Designing a minibinder for a PHP-associated protein

The target, a PHP-associated protein from Candidatus Micrarchaeota (possibly a single domain of it): MKIDFHIHTKYSPDSLTQPRDLAAKAKKLGIIPTVTDHNSIEAHNEMRSLGADFIPGEEISTDKGDLVALHINERIPKRIPFLEAIDNIHEQGGIAYLPHMYDHARSGAHVSDDEAKKVDVIEVFNARCLNPNFNHLAESFASRNKMLKAVGSDSHFLFEFGYNYNEFPDFDFNDPKALLKALKKVKFVTKKGPIYARGTTRFIYMGKKLLKII

The starting binder, 70 residues long: SIIDKALEIAKKAKAKAQEAYEIADDKSLEAAEKDHPNYEETRDITGMPDILASILQLLIEALEKLRKKQ

Predicted complex (target, then binder):
Amino acid sequence: MKIDFHIHTKYSPDSLTQPRDLAAKAKKLGIIPTVTDHNSIEAHNEMRSLGADFIPGEEISTDKGDLVALHINERIPKRIPFLEAIDNIHEQGGIAYLPHMYDHARSGAHVSDDEAKKVDVIEVFNARCLNPNFNHLAESFASRNKMLKAVGSDSHFLFEFGYNYNEFPDFDFNDPKALLKALKKVKFVTKKGPIYARGTTRFIYMGKKLLKII
Amino acid sequence: SIIDKALEIAKKAKAKAQEAYEIADDKSLEAAEKDHPNYEETRDITGMPDILASILQLLIEALEKLRKKQ
Repeated sequence: MKIDFHIHTKYSPDSLTQPRDLAAKAKKLGIIPTVTDHNSIEAHNEMRSLGADFIPGEEISTDKGDLVALHINERIPKRIPFLEAIDNIHEQGGIAYLPHMYDHARSGAHVSDDEAKKVDVIEVFNARCLNPNFNHLAESFASRNKMLKAVGSDSHFLFEFGYNYNEFPDFDFNDPKALLKALKKVKFVTKKGPIYARGTTRFIYMGKKLLKII
Repeated sequence: SIIDKALEIAKKAKAKAQEAYEIADDKSLEAAEKDHPNYEETRDITGMPDILASILQLLIEALEKLRKKQ
């Protein structure tokens, strides 16, 4: 079973990826997408209406930076305290996933080690990290603290999807507890993304703002 | 209308960019699976038609908003 835990759609201000196109590519490649739009769960119902296999998530802008929720059904408010966001995720039976934790220029959360250890999973590879040392530092943190590890594409364009994912023995991906257990036997497939993808994302964000789409 | 004609052209251009993306992406995914030494260059070229399709989608949405104001 193959899963990518970090993906954006048109419901993020810096992405135009259509849920239909994501669902089609995901089915073609046999990779289950986790839809983690910035401060939005609007894509979830569209993915369900397409009959797509996916994990419902959100990338939340907390008071200290980004936190990803996996397996949530209700939107979590932005700009709340980081630890409160973790509590809200867990109250829904969800998984707290710490993305690109040392890439602070991309809103990697400014948290203490003790706060970071409250999450369930560390993203040890983010394909959009231009400095590979940030991925190495996240790996070291997860290893040192015996935390579960995962990888994410952080895709904002359809071409970024398919090159970074987690491989598992088959399990029920709709069950968060089964997912946490499966992460103990995960294998990673990782390819660094192109540098121009980040700049183009900013162009898309500005274009959407000028056209009042966001 | 002029807006309807512009929408038709933009949608056709997006469809061609999407087709080019799909062809190039199939080759890039194959190269990545085989660990070809130039897969990163192939993937980076694949991004151009996808980005173009995304920009054309922005244009389509802008033209649709303009049509609604008529």

The site on the target combines aromatic and aliphatic side chains, including Leu16, Phe157, Leu158, Phe159, Tyr163, Tyr196 and Phe203, with lysines such as Lys25, Lys28 and Lys191. The binder meets it with two helices and the loop between them. Every structure and binding outcome here is a computer prediction, and none comes from an experiment. Each mutant is made from the running best and compared with it.

1. What happens with phenylalanine in place of Tyr39 and glutamate in place of Gln57, both in the binder's second helix? Computed binding goes up, and this mutant becomes the running best. Tyr39 rests against the target's Lys191, while Phe39 touches Tyr163 as well, perhaps fitting better without the hydroxyl. Position 57 only grazes the target's Gln18 in either form. The edits arrive together, so this comparison credits neither alone.

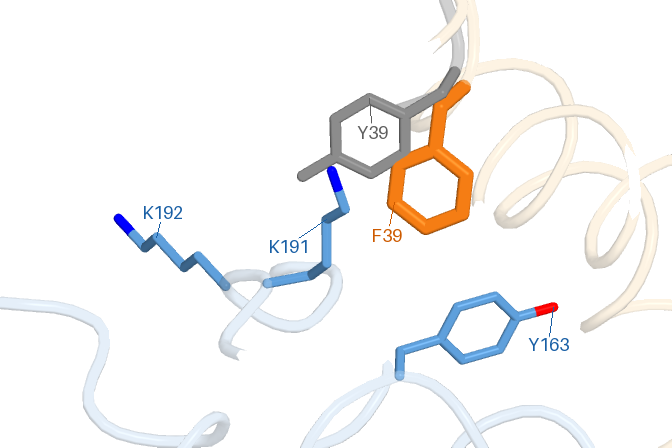
Phenylalanine in place of Tyr39 near the target's Tyr163, Lys191 and Lys192, with the old side chain gray, the new one orange and target residues blue. Throughout, dashed lines are the polar contacts of just the one model drawn; the text counts only contacts that most of the models share.

2. How does the binder fare with aspartate in place of Phe39? It ranks lower. Asp39 makes a backbone hydrogen bond to the target's Lys191 but gives up the ring's packing against that lysine and Tyr163. The binder's Asp35 also loses its salt bridge to Lys191. A small charged group seems a poor substitute for a ring here.

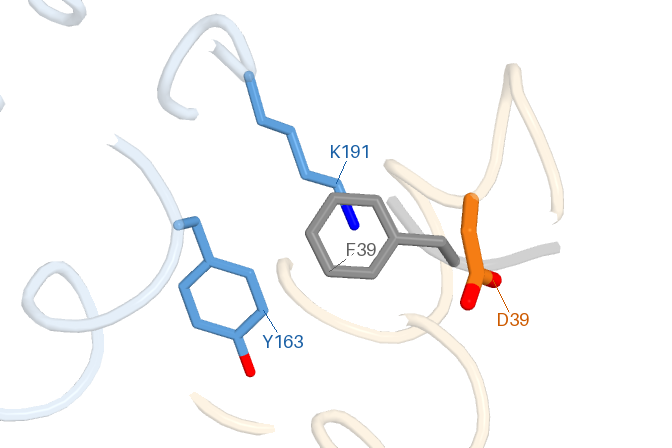
Aspartate in place of Phe39, with the target's Tyr163 and Lys191.

3. What about valine in place of Arg43 together with leucine in place of Gly47? The result is a predicted loss. In the second helix, Val43 touches the target's Phe159, Tyr163 and Pro194 but lacks arginine's hydrogen bond to the backbone of Lys192. Leu47 lies against the target's Phe159 and Tyr196, which glycine hardly reaches, while the binder's Ile51 loses Phe159. Crowding is possible, but either edit could be responsible.

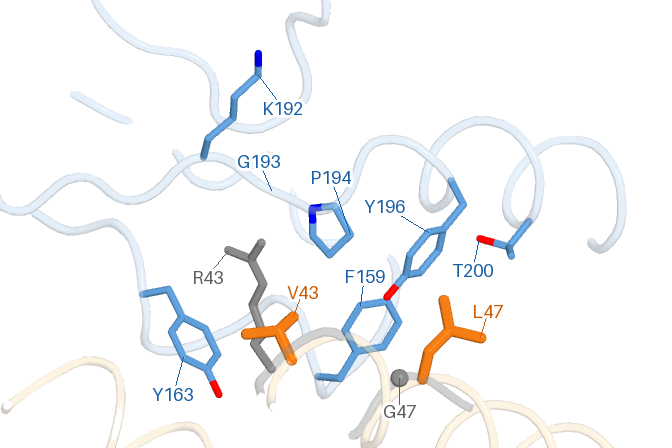
Valine in place of Arg43 and leucine in place of Gly47, near the target's Phe159, Tyr163, Lys192, Pro194 and Tyr196.

4. What follows from isoleucine in place of Tyr21, in the first helix? Computed binding goes down sharply. Tyrosine hydrogen-bonds to the target's Lys25 and lies against Leu158 and Phe159, whereas isoleucine keeps no stable contact. The shorter, branched side chain apparently cannot reach this patch, hydrophobic though it is.

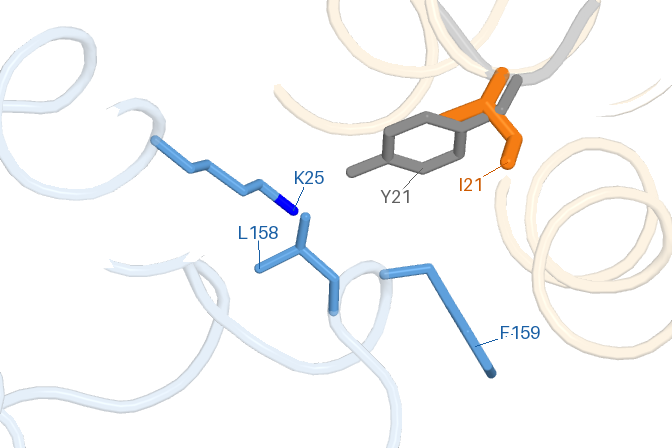
Isoleucine in place of Tyr21, with the target's Lys25, Leu158 and Phe159.

5. What does tyrosine in place of Asp25 do, one turn further along? It makes a poorer predicted binder. Aspartate's salt bridge to the target's Lys25 gives way to packing on the target's Lys25, Leu29 and Tyr163, plus a hydrogen bond to the Phe161 backbone. However, the binder's Tyr21 loses its hydrogen bond to Lys25, and the binder's own Leu29 leaves Tyr163. The large ring may disturb its neighbors.

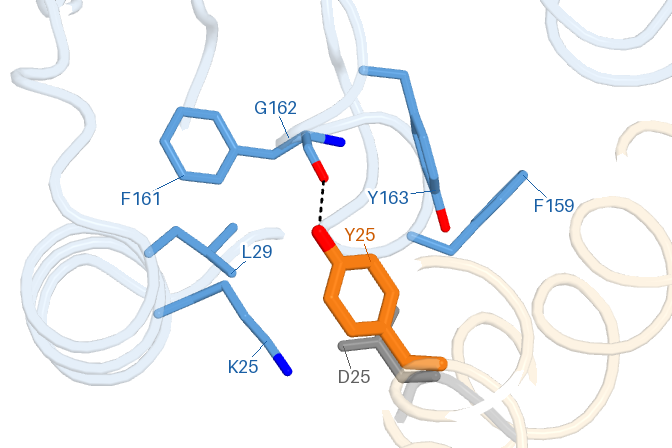
Tyrosine in place of Asp25, near the target's Lys25, Leu29, Phe161 and Tyr163.

6. And leucine in place of Asp25? The mutant ranks about the same, and the running best keeps aspartate. Leucine trades the salt bridge for nonpolar contact with the target's Lys25, so the charge appears dispensable. The binder's Leu29 again leaves the target's Tyr163, which suggests that bulk explains the tyrosine result better than either shared loss does.

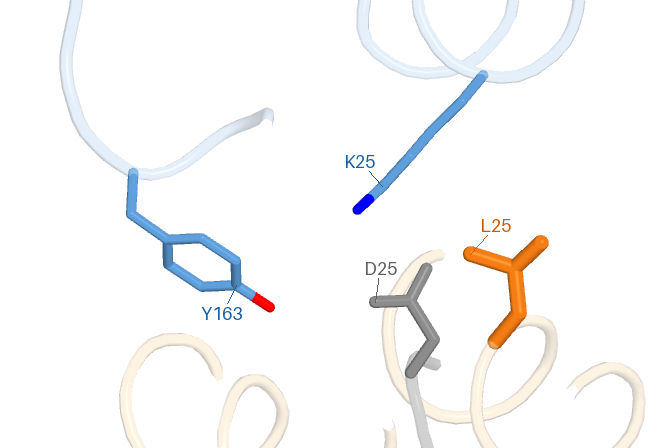
Leucine in place of Asp25, with the target's Lys25 and Tyr163.

7. What comes of alanine in place of Asp25 with asparagine in place of Gly47? By the model, this mutant is far less likely to bind. It has no reliable placement on the target, so its contacts cannot explain the result. Alanine cannot form the salt bridge to the target's Lys25, and asparagine adds polar bulk where glycine sits near Phe159 and Tyr196. Their effects cannot be separated.

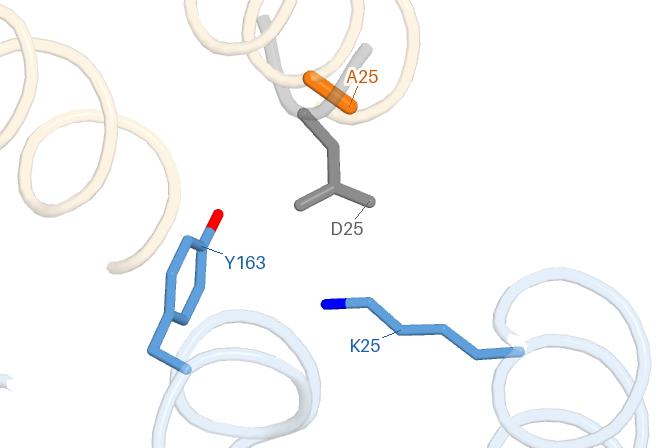
Alanine in place of Asp25, laid onto the earlier design's pose, with the target's Lys25 and Tyr163.

8. How does leucine in place of Glu61 compare? Computed binding is essentially unchanged, and the edit is not kept. Late in the second helix, glutamate only brushes the target's Gln18, while leucine touches Ile213 near the target's C-terminus. This peripheral hydrophobic contact seems to add little.

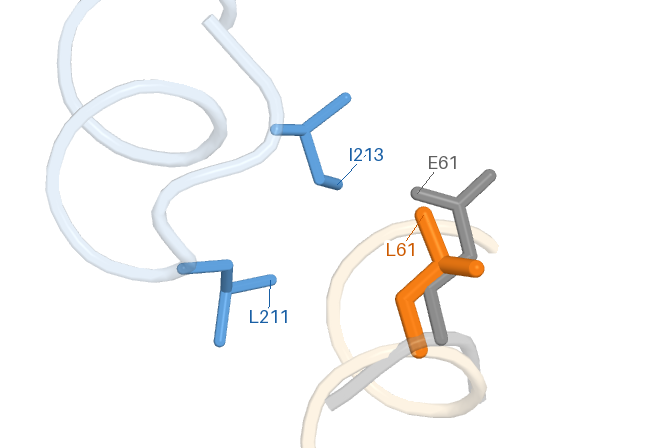
Leucine in place of Glu61, with the old binder laid onto the new pose, near the target's Leu211 and Ile213.

9. What is the effect of asparagine in place of Ser54? It brings a predicted gain, and the edit joins the running best. Midway along the second helix, serine touches only the target's Leu16, whereas asparagine reaches Phe157 too. No new hydrogen bond appears, so the benefit probably comes from filling the space more fully.

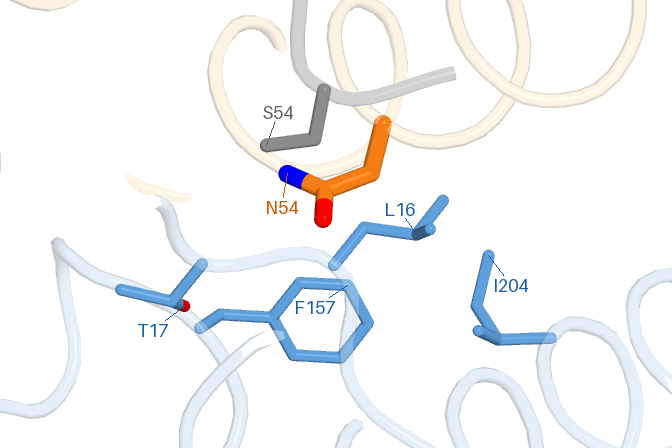
Asparagine in place of Ser54, near the target's Leu16, Thr17, Phe157 and Ile204.

10. Where does phenylalanine in place of Tyr21 leave the binder? It ranks about level, and tyrosine stays. The hydrogen bond to the target's Lys25 disappears, but the ring still lies against Leu158 and Phe159. Taken with the isoleucine mutant, this suggests the ring matters more than the hydroxyl.

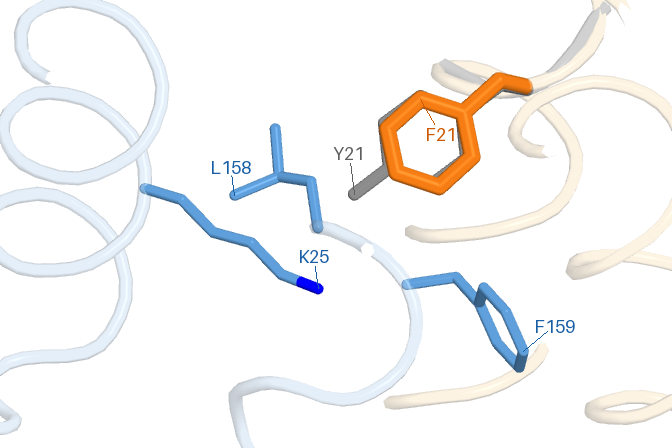
Phenylalanine in place of Tyr21, with the target's Lys25, Leu158 and Phe159.

11. What happens with lysine in place of Ala32, late in the first helix? Computed binding goes down. Both side chains touch the target's Tyr163, but the binder's Leu29 loses Gly162, and the salt bridge to the target's Lys191 shifts from the binder's Asp35 to Glu40. A long, positive side chain may fit badly so close to that lysine.

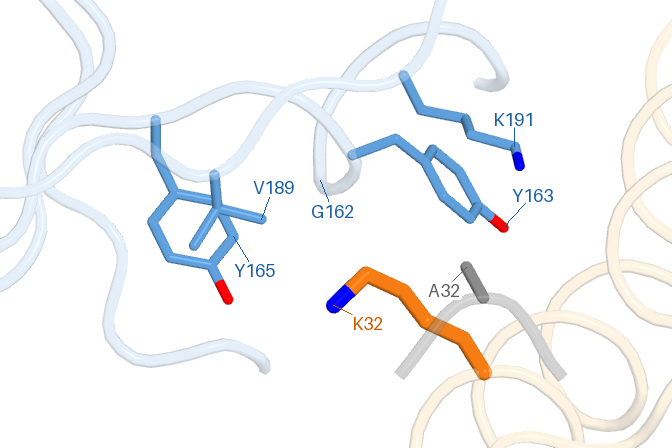
Lysine in place of Ala32, near the target's Gly162, Tyr163 and Lys191.

12. What about tyrosine in place of Arg43? This is a better predicted binder, and it becomes the running best. Tyrosine drops the hydrogen bond to the target's Lys192 backbone, keeps contact with Phe159 and Pro194, and adds Tyr163, against which the binder's Ser28 now also packs. A ring plausibly suits these cyclic side chains. Val43 touches the same residues in mutant 3, so either size matters or Leu47 masks a benefit there.

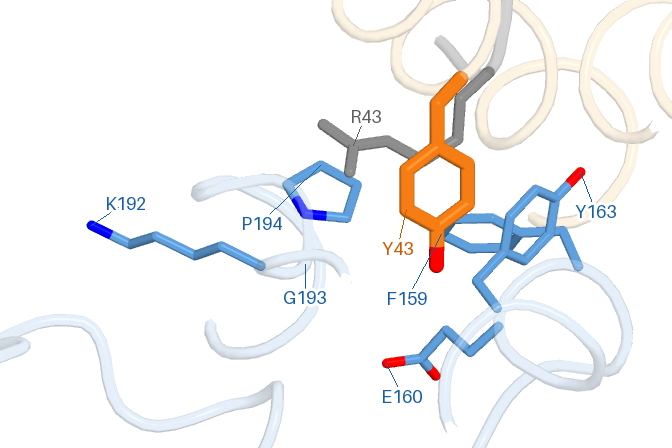
Tyrosine in place of Arg43, near the target's Phe159, Tyr163, Lys192 and Pro194.

13. How does tryptophan in place of Tyr21 fare? The mutant ranks lower. Tryptophan still covers the target's Leu158 and Phe159, and leans on Lys25 instead of hydrogen-bonding to it, while the binder's Ser28 stops packing against Tyr163. Phenylalanine loses the same hydrogen bond at little cost, so the larger ring is the likelier cause.

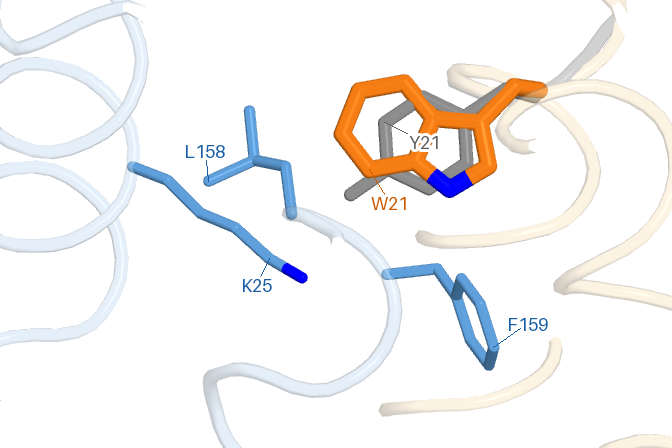
Tryptophan in place of Tyr21, with the target's Lys25, Leu158 and Phe159.

14. What does glutamine in place of Glu57, restoring the starting residue, do? Computed binding holds about steady, and glutamate is retained. In the running best, glutamate lies against the target's Leu16, which glutamine only skims. This indifference points to Phe39 as the source of the predicted gain in mutant 1, although the binder has changed since.

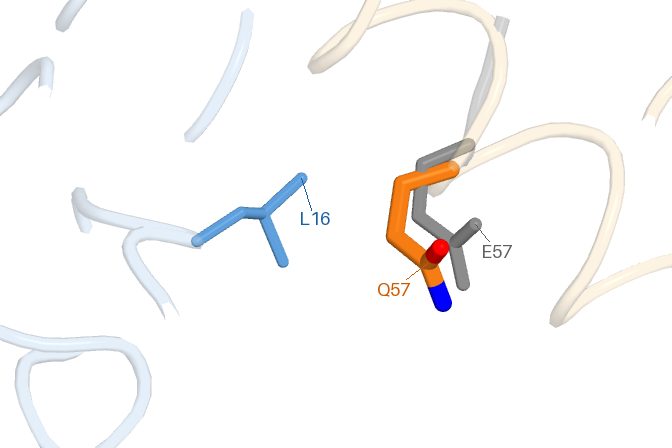
Glutamine in place of Glu57, with the target's Leu16.

15. What comes of glutamate in place of Phe39 with valine in place of Lys65? The pair gives a large predicted loss. Glu39 forms a salt bridge with the target's Lys191, but the ring's packing on Tyr163 and Lys191 goes, as does the salt bridge from the binder's Asp35. Near the end of the second helix, Val65 still touches the target's Ile214 but lacks lysine's hydrogen bond to the Leu211 backbone. The result echoes aspartate at 39, though valine may contribute.

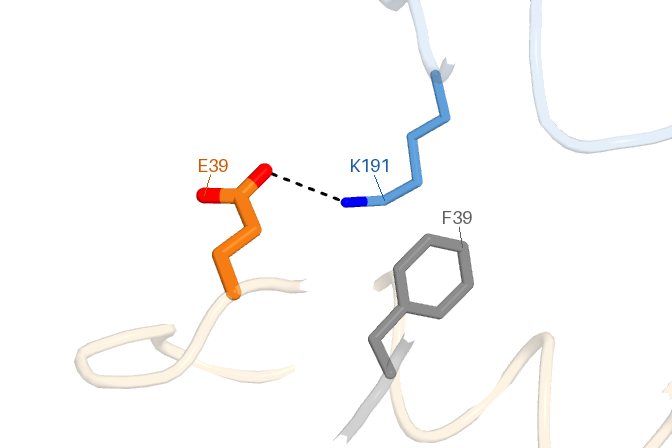
Glutamate in place of Phe39, with the old binder laid onto the new pose, beside the target's Lys191.

The best design overall is mutant 12, which carries Phe39, Tyr43, Asn54 and Glu57. It ranks far higher than the start, and its interface is predicted with confidence.

Its sequence: SIIDKALEIAKKAKAKAQEAYEIADDKSLEAAEKDHPNFEETYDITGMPDILANILELLIEALEKLRKKQ

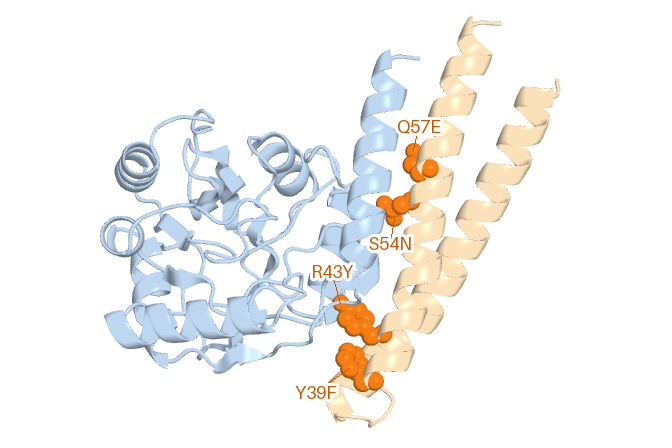
The whole final complex, with the target pale blue, the binder pale orange and side chains that differ from the start as orange spheres.

The predictions favor aromatic rings at three binder positions: tyrosine or phenylalanine at 21 against the target's Leu158 and Phe159, phenylalanine at 39 against Tyr163 and Lys191, and tyrosine at 43 against Phe159, Tyr163 and Pro194. They prefer asparagine to serine at 54, beside the target's Leu16 and Phe157. The binder's Leu29, Ile51, Ile55 and Leu58 supply further hydrophobic packing, and Asp26 and Asp35 pair with target lysines, though none of these is varied here.

The model accepts aspartate or leucine at binder position 25 and is indifferent to the edits tried at 57 and 61. It disfavors isoleucine or tryptophan at 21, tyrosine at 25, lysine at 32 and an acidic side chain at 39. Glycine remains the cautious choice at 47, since both mutants that replace it rank lower, albeit with a second edit in each.